Our starting design is an antibody Fv, a heavy and a light variable domain, set against a GerMN domain-containing protein from Allisonella. All the structures and binding effects we discuss are computed, and none has been tested by experiment.

Here is the target: MMDSTLIYYLPSDDGQHLRRYEMKTAARDNTPVEALREMIRADKRLDSPLLPDGLSVNYVVVEHGTAFADFSSELSQLDTSPSVQELFIHMTTQTLTEFADIHSVVIQINGQPKMNRSPGLPK

And here is the starting design: VH: EVQLVESGGGLVQPGGSLKLSCAASGFTFSEYPMNWVRQAPGKGLEWVARILTKEFKYDTYYADSVKDRFTISRDDSKNTAYLQMNNLKTEDTAVYYCARRNQESDADTYYWGQGTLVTVSS VL: QTVVTQEPSLTVSPGGTVTLTCGSSTGAVTTGNYANWVQQKPGQAPRGLIGSNNNRVSGTPARFSGSLLGGKAALTLSGVQPEDEAEYYCLLRAISSIVFGGGTKLTVL

Structure prediction before any mutation:
């Protein structure tokens, strides 16, 4: 039996910090893409969700310590919400860098970088 | 038939304390965050506090106007949420409602209780 | 501090059409704000009408519809009835809180 702990981050009550949450999962499902998918699902279970309805993760590819996280077009709705955009970058980066082989993050929409100039550095 | 029933309101002097209860029925209480919302006489609605579920470590959120004076809590074995109000001020006079998000419906609105009146007066 | 702004009052004749709006001080209202519309009649508890993406609560009359227009949430009543006279609150979800607008008093004359 293979058990693992999937880790993701959501904002604190003042938006100044992130809170770390855990979920038990099968070891094969403790992957960067599933961590982001659970982060989005957990956001929807918050009484006050932050992320756009219908947002999904297309893929995560890790190359030389950089995770390229590709999201659905709904992410563009954050273009008019700079404070939510900054939180999203922070949550995504912190969630992905829990994986030992990930040190920086590029956030994309359908293969095109959209928000991610800041996440090129370690958290 | 989701039901939320508030109780524990009353008359209290400034500086006093009260503890409100919200008894829940008709749903699995432990799976839902709970909120308190208040309405001062003749005024609009104001969100007061929220408590999350065990999945989220029962984390709490407060409006700035009540932070450090009010404490939201829950007892999942009793299907009840609470609001401990300390150092009460006259501006805390309001009807207090508990509310639960109806996220299982496409409408995704809130269920409301009937409210309980808190009067803070000398 | 997010501020949610609604018209303080509006008047409409029976059978008429009126649109109430709900704006946010932090930017355009999107589906991520999960706009809710709540009706309250004197001496009664609030009652949810419409939530996320123009979805009516069971029992909400079809004359009520919700939308996102021009960066604001909007509630449109078509064919207004005398019993629609009430106060209407917009609720937007923000990072750490739920924020209510000041309410719109709808008078049906």
């Amino acid at each position: 039996m293979m058990d693992s702990t999937l880790i993701y981050y959501l904002p604190s009550d003042d938006g100044q910090h992130l809170r770390r949450y855990e979920m038990k999962t099968a070891a094969r499902d403790n992957t960067p893409v599933e961590a982001l998918r659970e982060m989005i699902r957990a956001d929807k279970r918050l009484d006050s969700p932050l992320l756009p309805d219908g947002l999904s993760v297309n893929y995560v590819v890790v190359e030389h310590g950089t995770a390229f996280a590709d999201f659905s077009s709904e992410l563009s709705q954050l273009d008019t919400s700079p404070s939510v955009q900054e939180l999203f970058i922070h949550m995504t980066t912190q969630t992905l860098t829990e994986f030992a082989d990930i040190h920086s993050v590029v956030i994309q929409i359908n293969g095109q970088p959209k928000m991610n100039r800041s996440p090129g550095l370690p958290k | 038939e989701v039901q939320l029933v508030e109780s524990g309101g009353g008359l209290v002097q400034p500086g006093g304390s009260l503890k409100l209860s919200c008894a829940a029925s008709g749903f699995t209480f432990s799976e839902y965050p709970m909120n308190w919302v208040r309405q001062a006489p003749g005024k609009g609605l104001e969100w007061v506090a929220r408590i999350l579920t065990k999945e989220f470590k029962y984390d709490t959120y407060y409006a700035d106007s009540v932070k450090d004076r009010f404490t939201i809590s829950r007892d999942d074995s009793k299907n009840t949420a609470y609001l401990q109000m300390n150092n009460l001020k006259t501006e805390d006079t309001a009807v207090y409602y508990c509310a639960r998000r109806n996220q299982e419906s496409d409408a995704d609105t809130y269920y409301w209780g009937q409210g309980t009146l808190v009067t803070v007066s000398s | 501090q997010t501020v949610v702004t609604q018209e303080p009052s509006l008047t409409v004749s029976p059978g008429g059409t009126v649109t109430l709006t709900c704006g946010s001080s932090t930017g355009a209202v999107t589906t991520g704000n999960y706009a809710n519309w709540v009706q309250q009649k004197p001496g009664q508890a609030p009652r949810g009408l419409i939530g996320s993406n123009n979805n009516r609560v069971s029992g909400t009359p079809a004359r009520f519809s919700g939308s996102l227009l021009g960066g604001k949430a909007a509630l449109t009543l078509s064919g207004v009835q005398p019993e629609d006279e009430a106060e209407y609150y917009c609720l937007l979800r923000a990072i750490s809180s739920i924020v209510f607008g000041g309410g719109t008093k709808l008078t049906v004359l």

Numbering runs sequentially along each chain, not by an antibody scheme. Binder residues are marked heavy or light; the others belong to the target.

The Fv sits across a target loop running from L46 to D53. The heavy chain gathers around D47, and its CDR-H2 reaches over to the strand bearing R19 and Y21 and the helix bearing A42 and R45. The light chain follows the loop through S48, P49, L50 and D53, and also meets D13, Q77 and L87. We compare each variant with the best design so far, which we call the template.

## Heavy R50T

We begin in CDR-H2 with heavy R50T, and computed binding goes down sharply. The arginine lies against D47, while the threonine variant cannot be placed on the target with confidence. A long, positive side chain suits an acidic neighbor, and threonine probably lacks both the reach and the charge. We keep the arginine.

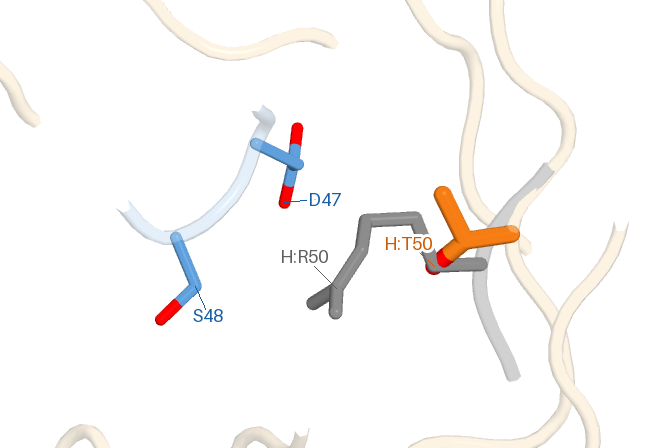
Heavy R50T is shown with the old side chain in gray, the new one in orange, and target D47 and S48 in blue. Here and below, any dashes link polar atoms that lie close in one sampled model; the discussion ignores those that don't recur across predictions.

## Heavy Y110I

With heavy Y110I, in CDR-H3, predicted binding is essentially unchanged. The tyrosine rests on D47 and hydrogen-bonds to its side chain and backbone, whereas isoleucine makes no consistent contact. Perhaps the other heavy residues around D47 hold it well enough. So a well-connected residue can be replaceable, although with nothing gained, the template stays.

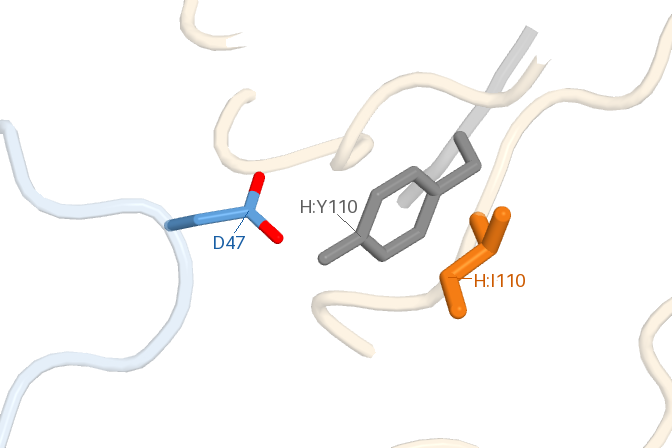
Heavy Y110I is shown beside target D47.

## Heavy F56V

Heavy F56V, in CDR-H2, is predicted to diminish binding greatly. Consider where the phenylalanine sits: among L10 and Y21 on the strands, A42 and R45 on the helix, and L46 just beyond. With valine, no reliable binding arrangement emerges. Valine is hydrophobic too, but probably too small to span this patch, and we leave it behind.

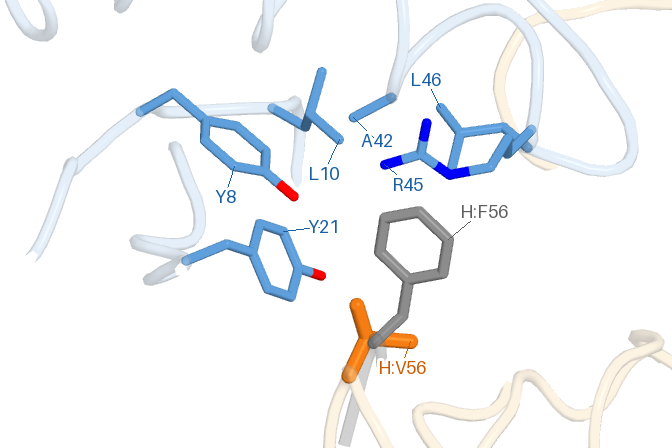
Heavy F56V is laid onto the template's pose, among target Y8, L10, Y21, A42, R45 and L46.

## Heavy D59T

Further along CDR-H2, heavy D59T is predicted to destabilize the complex severely. The aspartate lies against R19, forms a salt bridge with it and hydrogen-bonds to Y21. The variant's position on the target is uncertain. Threonine can hydrogen-bond but carries no charge, so losing the pairing with R19 is a plausible cause. Aspartate stays.

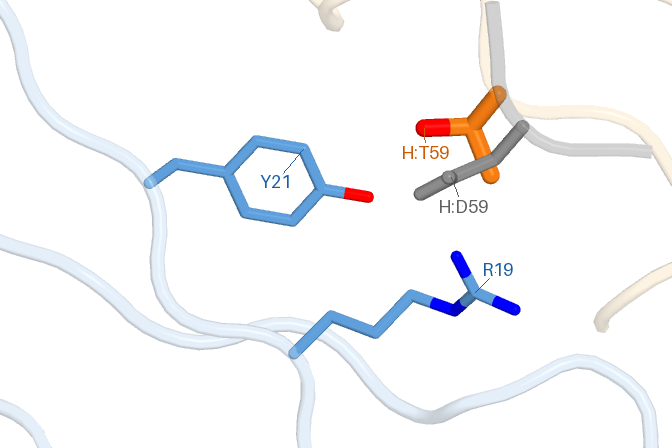
Heavy D59T appears with target R19 and Y21.

## Light T31V

Now we cross to CDR-L1, where light T31V leaves predicted binding about the same. Valine has nearly the shape of threonine, with a methyl in place of the hydroxyl, and a hydrogen bond to Q77 gives way to simple packing against it. The trade appears even, and the template keeps threonine.

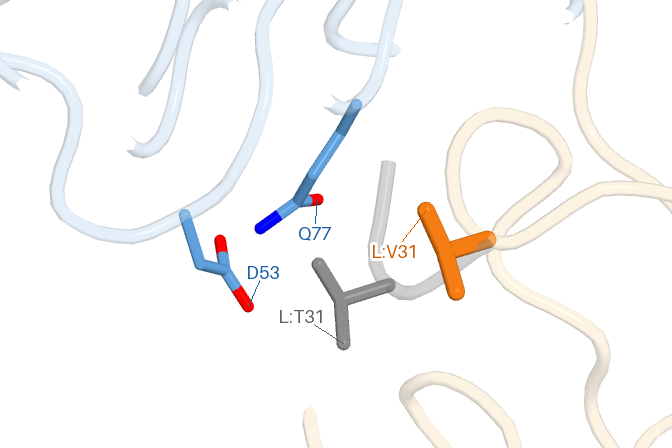
Light T31V is drawn with target D53 and Q77.

## Light G32L

Next door we have light G32L, and computed binding goes up. Glycine, having no side chain, only grazes Q77 and the stretch from P49 to P52. Leucine settles against P52 in the loop and L78 in a helix. The gain likely comes from covering nonpolar surface that glycine leaves open. This variant becomes the template.

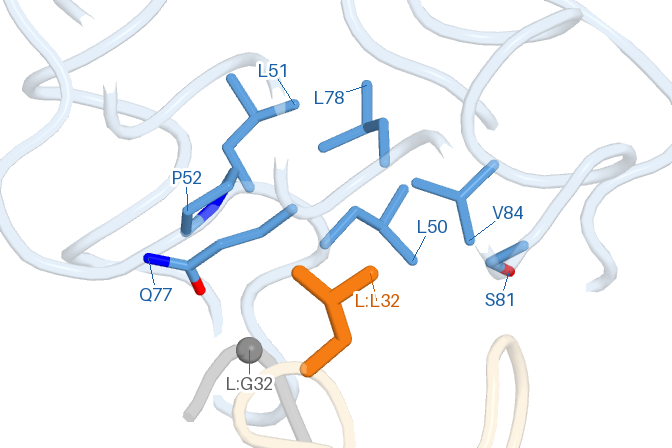
Light G32L is shown among target residues including P52, Q77, L78 and V84.

## Light S96G

In CDR-L3, light S96G makes little difference to predicted binding. Serine sits against D13, and glycine scarcely reaches it. That small side chain apparently contributes little here, and we carry on with serine.

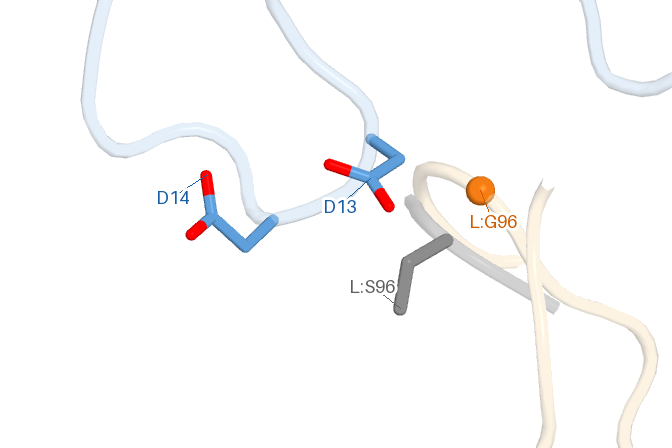
Light S96G appears beside target D13 and D14.

## Light L32A

Back in CDR-L1, we take light L32A, and predicted binding is reduced. Alanine gives up the packing against P52 and L78 and merely brushes P49 and Q77. Put this beside the glycine result, and it seems the position needs enough nonpolar bulk to cross the gap. Leucine remains in the template.

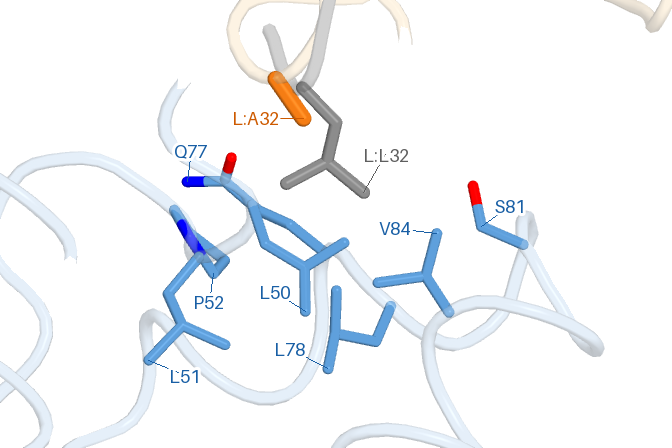
Light L32A is drawn with target residues including P52, Q77 and L78.

## Heavy F56Y

Heavy F56Y adds just a hydroxyl to the CDR-H2 ring, and computed binding goes down steeply. Where phenylalanine nestles among L10, Y21, A42, R45 and L46, the tyrosine variant has no dependable placement. We can infer that the patch lacks room for the hydroxyl, or buries it without a hydrogen-bonding partner. We retain phenylalanine.

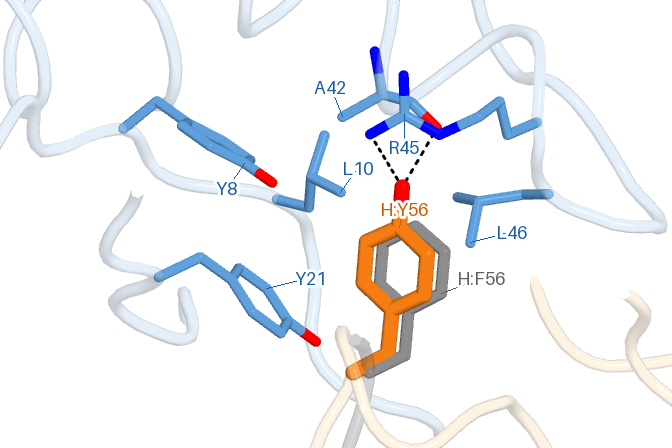
Heavy F56Y is shown with target Y8, L10, Y21, A42, R45 and L46.

## Light I95F

Light I95F, in CDR-L3, leaves computed binding roughly level. Isoleucine leans on L50; phenylalanine leans on L87 instead, and its backbone hydrogen-bonds to S48. Meanwhile, light A94 loses its own backbone hydrogen bond to S48. The contacts seem to be reshuffled without net benefit, and the substitution is not carried forward.

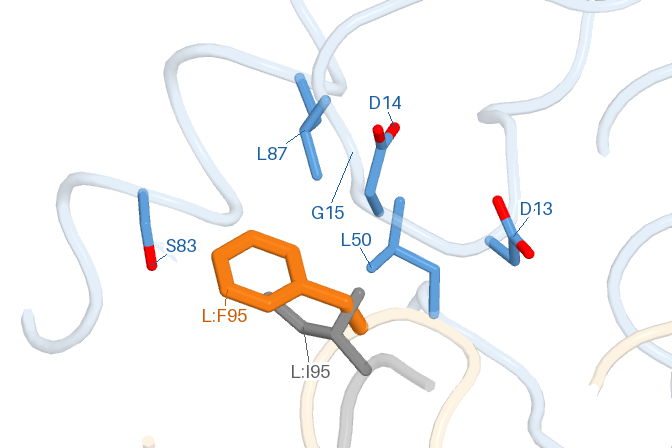
Light I95F appears among target residues including L50, S83 and L87.

## Heavy L52Y

Heavy L52Y, in CDR-H2, is predicted to boost binding. Leucine only skims D13 and D47. Tyrosine lies against D13, L46 and D47, and hydrogen-bonds to D13 and the backbone of D47. A broad ring with a polar tip plausibly suits this spot because it can link the two target loops. Elsewhere, light I95 gains packing against S83 and V84, while the backbone bond from light A94 to S48 is lost. The template now carries light G32L + heavy L52Y.

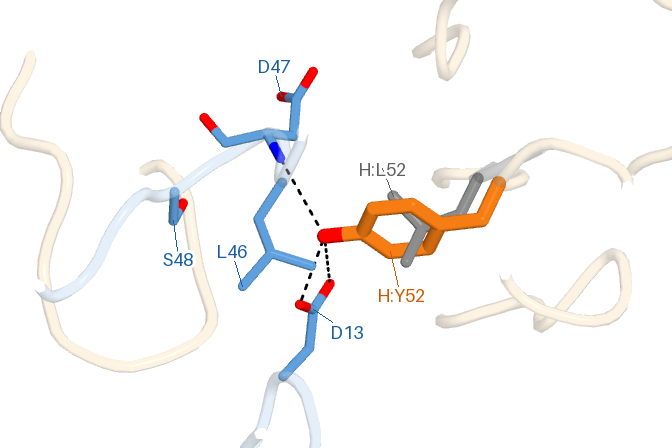
Heavy L52Y is shown with target D13, L46, D47 and S48.

## Heavy F56I

On this template we try heavy F56I, and predicted binding is greatly reduced. Phenylalanine still occupies the patch between strands and helix, but with isoleucine the complex cannot be modeled confidently. Together with valine and tyrosine, this suggests that neither hydrophobicity nor aromaticity is sufficient alone: the site seems to fit a flat ring with no polar tip. Phenylalanine stays.

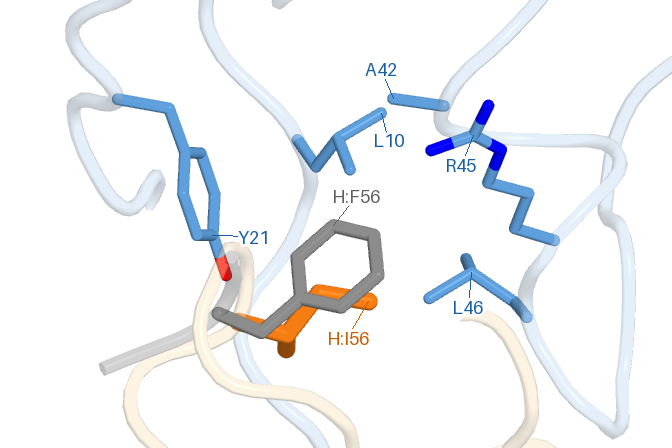
Heavy F56I is drawn among target L10, Y21, A42, R45 and L46.

## Light L32F

What about light L32F? Predicted binding is about unchanged. Leucine at this stage touches P52, L78 and V84, while phenylalanine touches P52, Q77, L78 and S81. Heavy D59 regains a hydrogen bond to Y21, but heavy P33 comes off D47, and hydrogen bonds disappear from light T31 to Q77 and from light Y34 to the D53 backbone. Bulk beyond leucine seems to be accommodated without being rewarded, so we keep leucine.

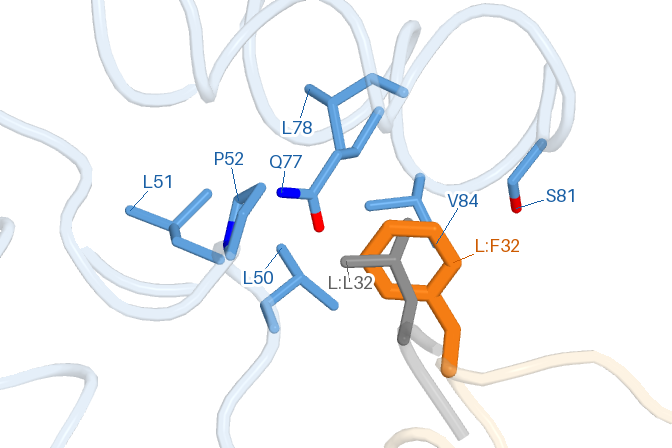
Light L32F appears with target residues including P52, Q77, L78, S81 and V84.

## Heavy R101N

In CDR-H3, heavy R101N is predicted to destabilize the complex greatly. The arginine hydrogen-bonds to the backbone of K44 and L46, where the helix runs into the loop, and lies along D47 and P49. The asparagine variant yields no trustworthy arrangement. The end of a helix offers free carbonyls that suit arginine, and asparagine is probably too short to take over. The template is unaltered.

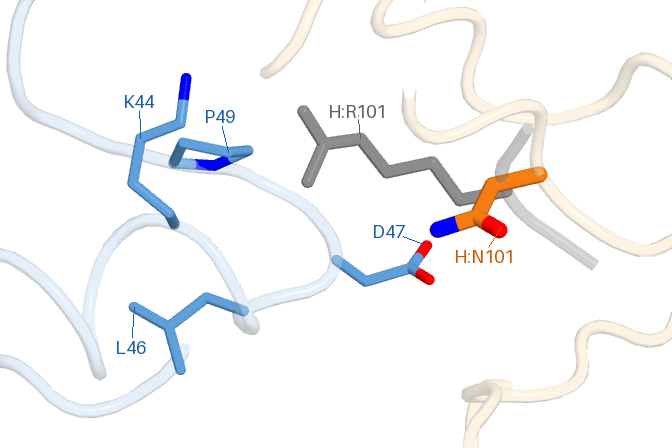
Heavy R101N is laid onto the template's pose beside target K44, L46, D47 and P49.

## Light Y34F

With light Y34F, in CDR-L1, computed binding holds about steady. The tyrosine hydrogen-bonds to the backbone of L51 and D53; phenylalanine, lacking the hydroxyl, rests on P49. Light R93 also gains a hydrogen bond to the D47 backbone, and light I95 loses touch with S83. Either the hydroxyl is worth little or the new contacts make up for it. Tyrosine remains in the template.

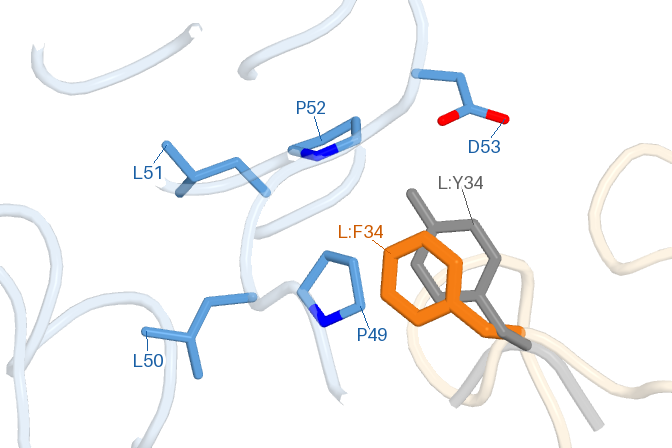
Light Y34F is shown along the target loop from P49 to D53.

## Heavy D59E

Heavy D59E lengthens an acidic side chain in CDR-H2, and predicted binding is much the same. Glutamate preserves the salt bridge with R19 and, relative to this template, adds packing against R19 and a hydrogen bond to Y21. Those additions bring no clear gain, so aspartate stays. Recall the threonine here: negative charge appears to matter more than exact length.

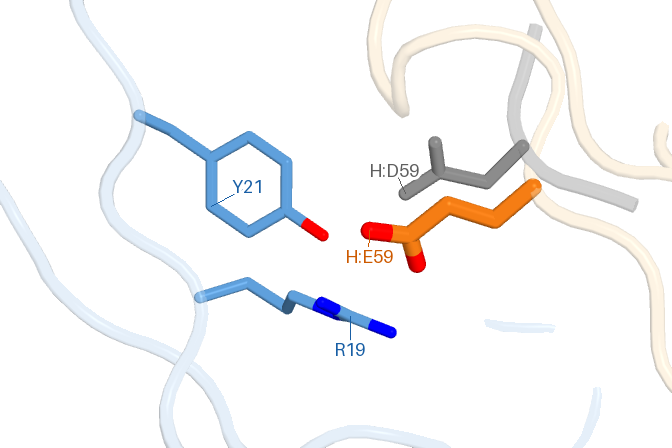
Heavy D59E is drawn beside target R19 and Y21.

## Light Y34K

Returning to CDR-L1, light Y34K is predicted to stabilize the complex. Tyrosine's hydrogen bonds to the L51 and D53 backbone give way to a salt bridge between lysine and D53, and light I95 loses its contact with S83. Phenylalanine sheds those same contacts without a gain, so the new charge pair is the likely explanation. We adopt this substitution.

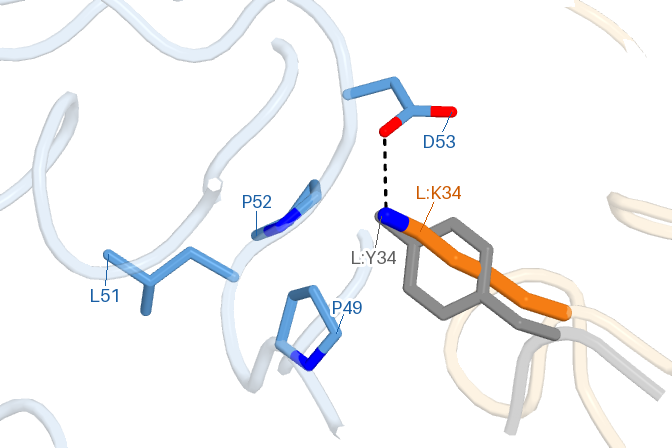
Light Y34K appears with target P49, L51, P52 and D53.

## What this target wants

The best design overall is light G32L + heavy L52Y + light Y34K, and its predicted binding is greatly improved over the start.

Here is its sequence: VH: EVQLVESGGGLVQPGGSLKLSCAASGFTFSEYPMNWVRQAPGKGLEWVARIYTKEFKYDTYYADSVKDRFTISRDDSKNTAYLQMNNLKTEDTAVYYCARRNQESDADTYYWGQGTLVTVSS VL: QTVVTQEPSLTVSPGGTVTLTCGSSTGAVTTLNKANWVQQKPGQAPRGLIGSNNNRVSGTPARFSGSLLGGKAALTLSGVQPEDEAEYYCLLRAISSIVFGGGTKLTVL

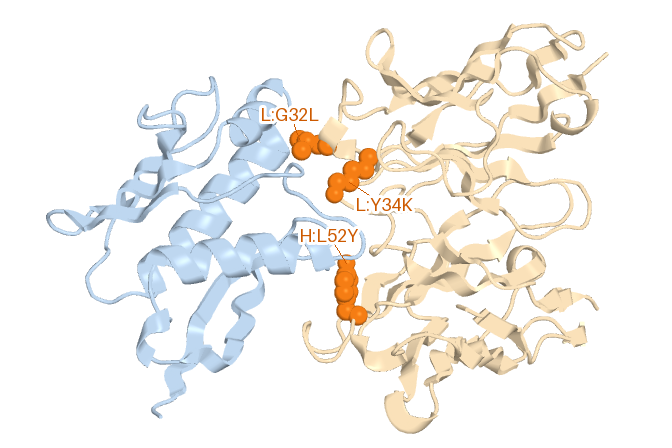
The whole final complex is shown with the target in pale blue, the binder in pale orange, and the side chains of light G32L, heavy L52Y and light Y34K as orange spheres.

So what do the predictions favor? They favor a heavy chain that carries the interface through arginine at heavy 50, which in the final model forms salt bridges with D13 and D47; phenylalanine at heavy 56, between strands and helix; either acidic residue at heavy 59, facing R19; and arginine at heavy 101, reaching the backbone at the helix end.

Around that core, they favor tyrosine at heavy 52 to link D13 with the D47 loop, a sizable nonpolar residue at light 32 to cover P52 and L78, and a positive lysine at light 34 opposite D53. Heavy 110 and light 31, 95 and 96 are more forgiving, at least for the one substitution tried at each.

What they disfavor is a short, neutral side chain in place of the charged ones at heavy 50, 59 and 101, a very small residue at light 32, and a branched aliphatic side chain or even an added hydroxyl at heavy 56.